The target was a DUF1311 domain-containing protein from Alphaproteobacteria.

Target sequence: MRLMITAAVMFLAAAGTAGAQNCDNPQTQTEMNRCAGQMYEVADAALNETYNEVRSHLDEAGLAQLVATQRAWIAFRDAECTFRSRGVEGGTIYSMIYSGCLTTLTEQRTADFEEMLACPEGDLSCPF

Starting minibinder sequence: MADMSRKDKRRARLFQAASFQLNMMAFYSGGDPETMAFVAKMRELLAKMKEKLARRVLDGEPAEELDALIAEYERLQREWRRR

Every structure and change in binding described here was predicted by computation, and none was measured.

The first mutant carried Lys7→His, in the binder's first helix, where the lysine only grazed target Glu114. Predicted affinity was essentially unchanged. Histidine grazed the same glutamate, suggesting that this position contributed little, although binder Arg6 stopped packing against Glu114.

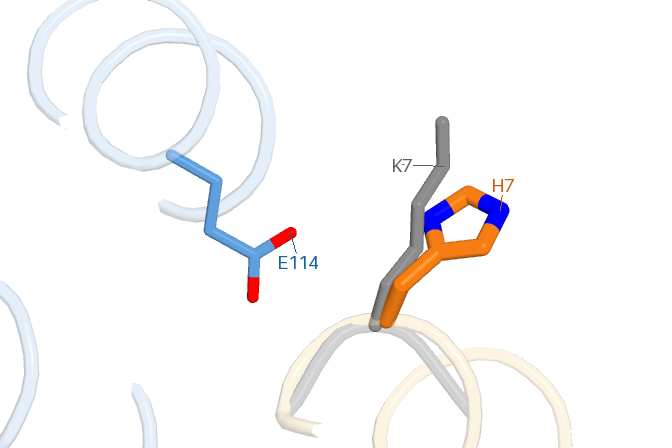
Lys7→His beside target Glu114, with the old side chain gray, the new one orange and target residues blue. Each close-up shows one of several predicted models, with close polar atoms joined by dashes; the description keeps to bonds found in a majority of the models.

Arg6→Glu replaced a binder arginine that formed a salt bridge with target Glu53 and leaned on Glu114. Predicted affinity fell sharply. The mutant had no reliable placement on the target, probably because a negative charge now faced two glutamates.

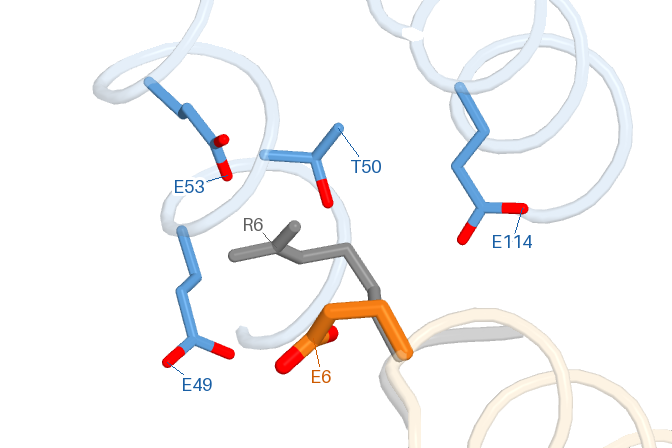
Arg6→Glu overlaid on the earlier pose, near target Glu49, Glu53 and Glu114.

Farther along the helix came Tyr28→Lys. The tyrosine had hydrogen-bonded to target Gln29 and rested against Met96. The calculation strongly disfavored the lysine and gave no dependable pose. A flexible, charged chain presumably could not replace a ring offering both a nonpolar face and a hydroxyl.

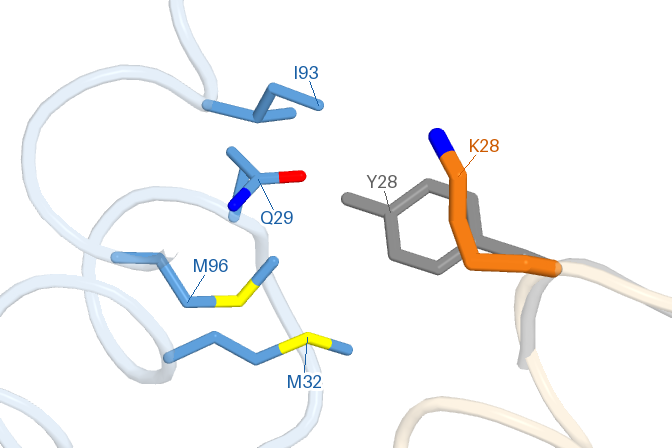
Tyr28→Lys overlaid on the earlier pose, near target Gln29, Met32 and Met96.

Binder Arg10 lay against target Thr110, Ala111 and Glu114, forming a salt bridge with the glutamate. With Arg10→Glu, the design became a poorer predicted binder. Its position was uncertain, as might be expected when an attractive charge pair turns repulsive.

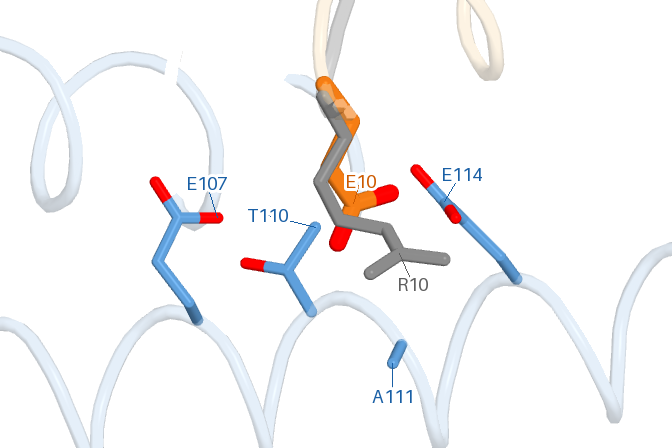
Arg10→Glu overlaid on the earlier pose, near target Thr110, Ala111 and Glu114.

Arg10→His put a short, mostly neutral ring in place of that same arginine. Predicted affinity dropped steeply, again without a trustworthy pose. Repulsion therefore seemed unnecessary to explain the losses here, since both replacements gave up arginine's reach and positive charge.

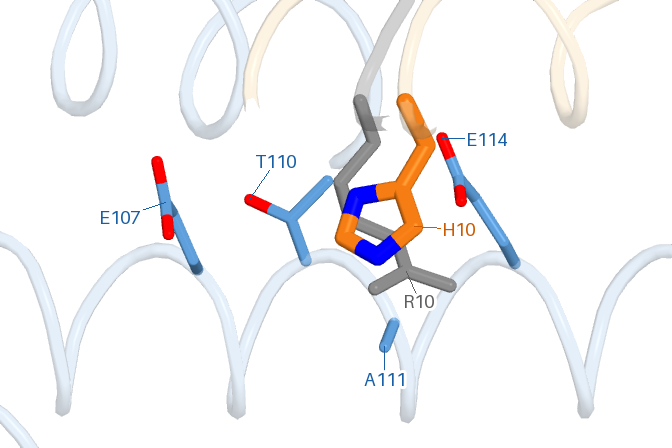
Arg10→His near target Glu107, Thr110, Ala111 and Glu114.

One turn onward, binder Arg13 packed against target Val42 and Ala46 and formed a salt bridge with Glu107. Arg13→Lys produced a much poorer predicted binder, with no well-defined placement. Charge alone was apparently insufficient, perhaps because arginine's longer side chain and flat guanidinium group allowed it to pack and pair at once.

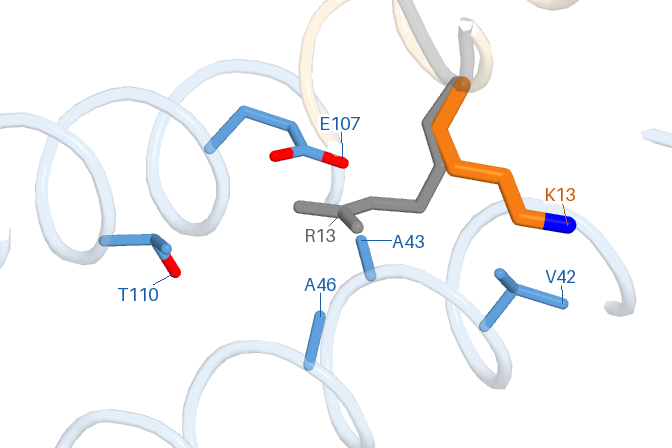
Arg13→Lys overlaid on the earlier pose, near target Val42, Ala46 and Glu107.

The next mutant combined Arg6→Met and Phe20→Trp. Arg6 had paired with target Glu53, while Phe20 sat among target Pro26, Met32, Cys35, Ala36, Met39 and Met96. The calculation showed no real preference, so the starting design remained the current lead.

Methionine gave up the salt bridge but packed against target Glu114 and Leu117, and tryptophan kept all the phenylalanine's partners except Met96. The binder shifted, its Arg13 switching from target Glu107 to Glu114. Both replacements seemed tolerable together, though a gain from one could have masked a loss from the other.

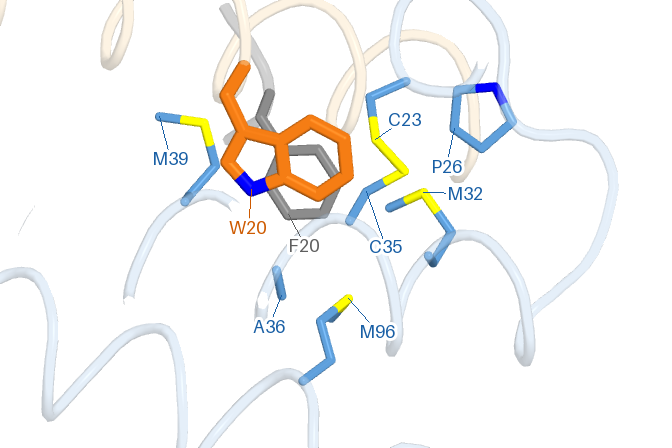
Phe20→Trp among target Pro26, Met32, Cys35, Ala36, Met39 and Met96.

Asn23→Ala removed a binder amide that hydrogen-bonded to the backbone of target Asp24. Predicted affinity rose, and this mutant became the current lead. Alanine nestled against target Pro26. Elsewhere, binder Lys9 gained a salt bridge to target Glu49, Ser19 a hydrogen bond to Asp24, and Gln16 a contact with Met39, while a few packing contacts disappeared. The smaller side chain may have let the helix settle more comfortably against the target's loop.

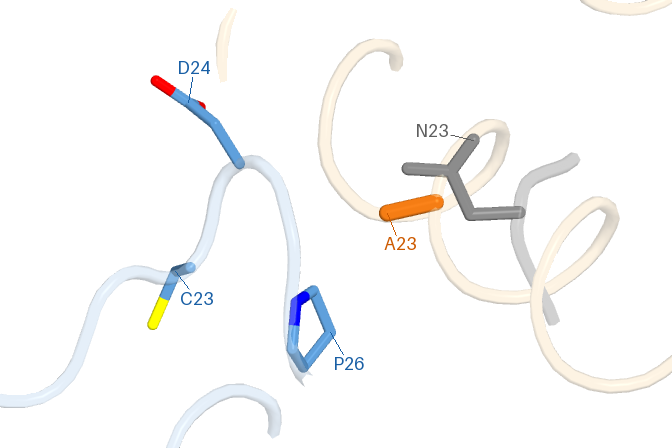
Asn23→Ala beside target Cys23, Asp24 and Pro26.

Onto that background came Gln16→Asn and Phe20→Ile. The glutamine had touched target Met39, and the phenylalanine Met32, Cys35 and Ala36. The pair was disfavored by the calculation. Asparagine scarcely reached Met39, isoleucine contacted Cys35 and Met39, and the recently gained links from binder Lys9 and Ser19 vanished. Smaller side chains probably covered this nonpolar surface less well, but their individual effects could not be separated.

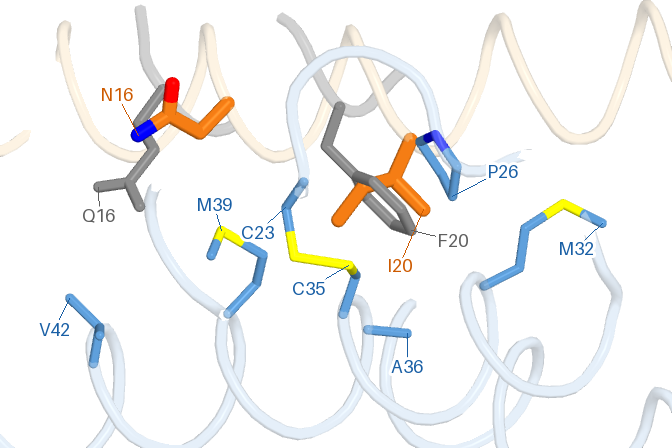
Gln16→Asn and Phe20→Ile near target Met32, Cys35, Ala36 and Met39.

Arg6→Lys and Arg13→Trp together replaced the binder arginines that paired with target Glu53 and Glu107, respectively. Predicted affinity fell. In a shifted pose, lysine merely packed against target Glu49 and tryptophan against Val42. Both salt bridges were gone, along with that of binder Lys9, which plausibly explained the decline without singling out either mutation.

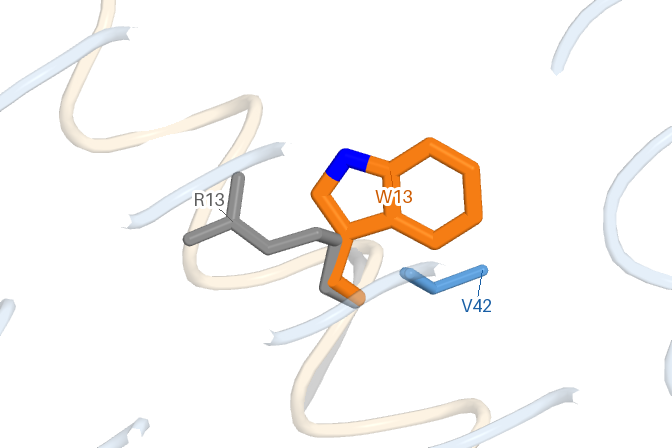
Arg13→Trp beside target Val42, with the earlier binder overlaid on the new pose.

Gln16→Leu changed only the binder glutamine resting on target Met39. This was a better predicted binder and took over as the current lead, retaining Ala23. Leucine touched the same methionine, so the likely benefit was a better chemical match, with hydrocarbon replacing a polar amide against a greasy neighbor.

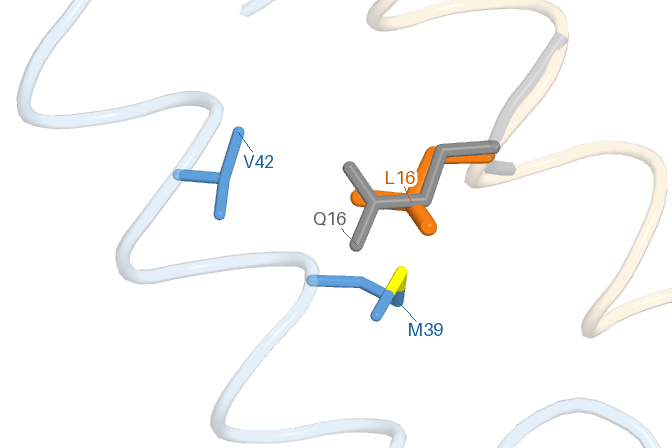
Gln16→Leu beside target Met39 and Val42.

Ala17→Phe was then paired with Leu58→Glu. The alanine only brushed target Met39, and the leucine, in the binder's second helix, had no lasting target contact. Predicted affinity rose substantially, and both mutations joined the current lead.

The new ring spanned target Met39, Val42, Ala43, Thr103 and Glu107, while binder Leu16 also reached Val42. Glu58 stayed clear of the interface. Filling unused space at position 17 looked like the explanation, although this mutant alone could not establish that.

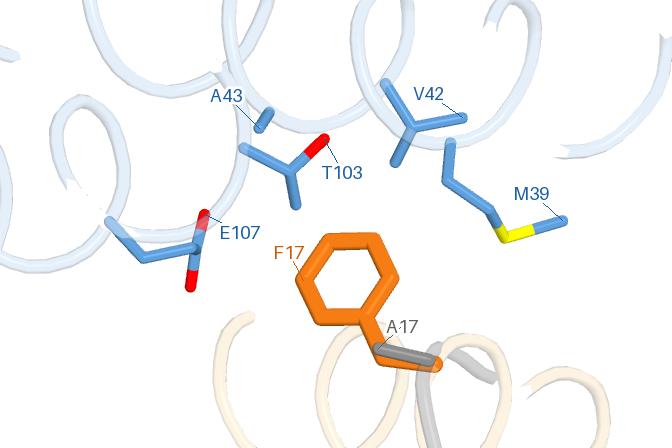
Ala17→Phe among target Met39, Val42, Ala43, Thr103 and Glu107.

Phe20→Arg exchanged the binder ring lying on target Met32, Cys35, Ala36 and Met39 for a charged chain. The calculation heavily disfavored it, and no convincing pose emerged. Burying a charge on this nonpolar patch was probably costly.

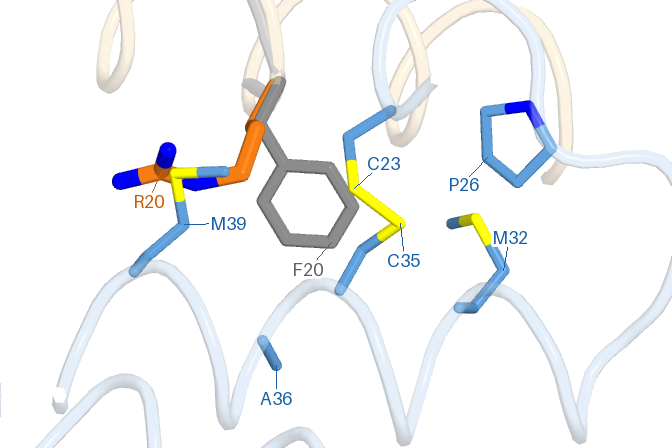
Phe20→Arg overlaid on the earlier pose, near target Met32, Cys35, Ala36 and Met39.

Phe17→Asn replaced the ring stretching from target Met39 to Glu107, leaving binder Glu58 in place. Predicted affinity declined. Asparagine made only glancing contact with target Met39 and Thr103. This isolated a contribution from Phe17 and supported the idea that the site suited a large hydrophobic group.

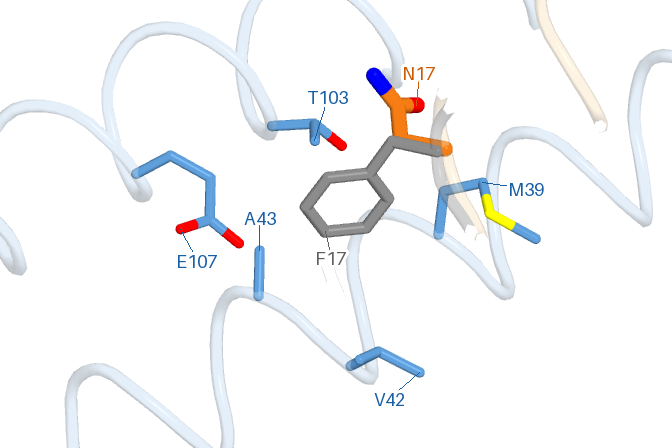
Phe17→Asn among target Met39, Val42, Thr103 and Glu107.

With Arg13→Gln, a neutral amide replaced the binder arginine that touched target Val42, Ala46 and Glu107. The result was a poorer predicted binder. Glutamine kept only Val42, while binder Phe17 lost target Thr103 and binder Met24 lost target Met96. As with lysine, the replacement seemed unable to reproduce arginine's combination of reach, shape and charge.

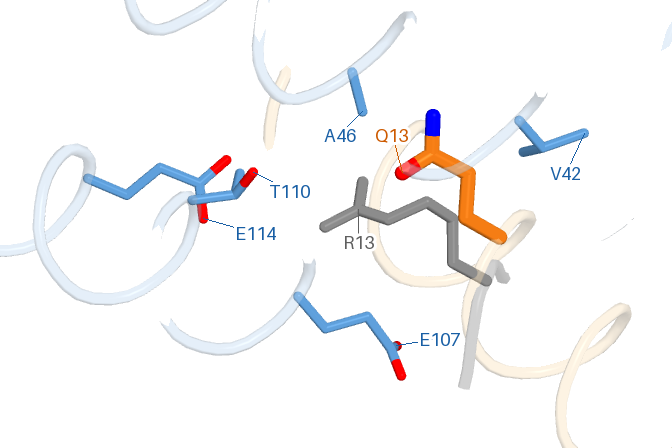
Arg13→Gln near target Val42, Ala46 and Glu107.

Binder Ser19 hydrogen-bonded to target Asp24, and Ser19→Asn substituted another small polar residue. Predicted affinity held about level, leaving the current lead in place. The pose shifted, but asparagine preserved the hydrogen bond, suggesting that either donor could serve.

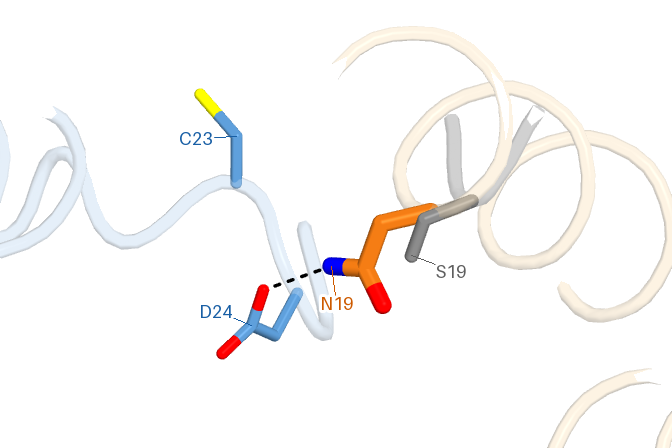
Ser19→Asn beside target Cys23 and Asp24.

Met24→Val shortened a binder side chain lying against target Met32 and Met96. It was neither favored nor disfavored by the calculation and was not retained. Valine kept both contacts, although binder Tyr28 lost its own with Met96. A smaller hydrophobic residue appeared adequate here.

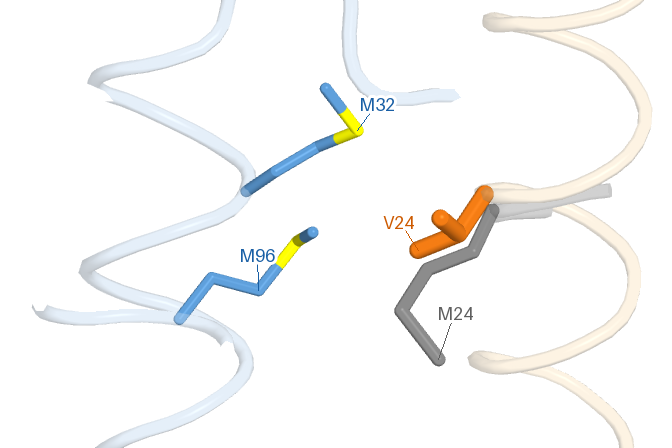
Met24→Val beside target Met32 and Met96.

The best design overall carried Gln16→Leu, Ala17→Phe, Asn23→Ala and Leu58→Glu. It was a far better predicted binder than the starting design, with a confidently modelled interface.

Final sequence: MADMSRKDKRRARLFLFASFQLAMMAFYSGGDPETMAFVAKMRELLAKMKEKLARRVEDGEPAEELDALIAEYERLQREWRRR

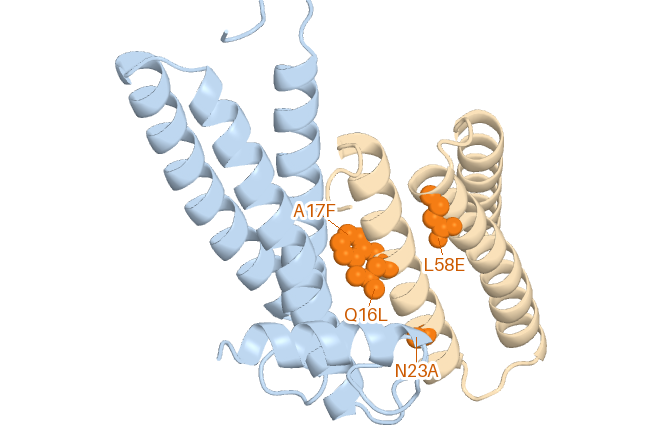
The final complex, with the target pale blue, the binder pale orange and the mutated side chains as orange spheres.

Taken together, the predictions favored one binder helix with a positively charged end and a hydrophobic middle. Arginines at binder positions 6, 10 and 13 paired with target Glu53, Glu114 and Glu107, supported by binder Lys9 against target Glu49. Positions 10 and 13 tolerated none of the replacements tried, whereas position 6 accepted methionine alongside Trp20.

In the middle, the calculations favored leucine at binder position 16 and aromatic rings at 17 and 20, covering the nonpolar surface around target Met39. Toward the target's loop, they preferred alanine to asparagine at 23 and accepted either hydrogen-bond donor tried at 19. Hydrophobic residues at binder positions 24 and 27, together with Tyr28, completed the cover over target Met32 and Met96. The predictions argued against negative charges facing the target's glutamates, shorter stand-ins for Arg10 or Arg13, and polar or charged replacements for the rings at 17, 20 and 28.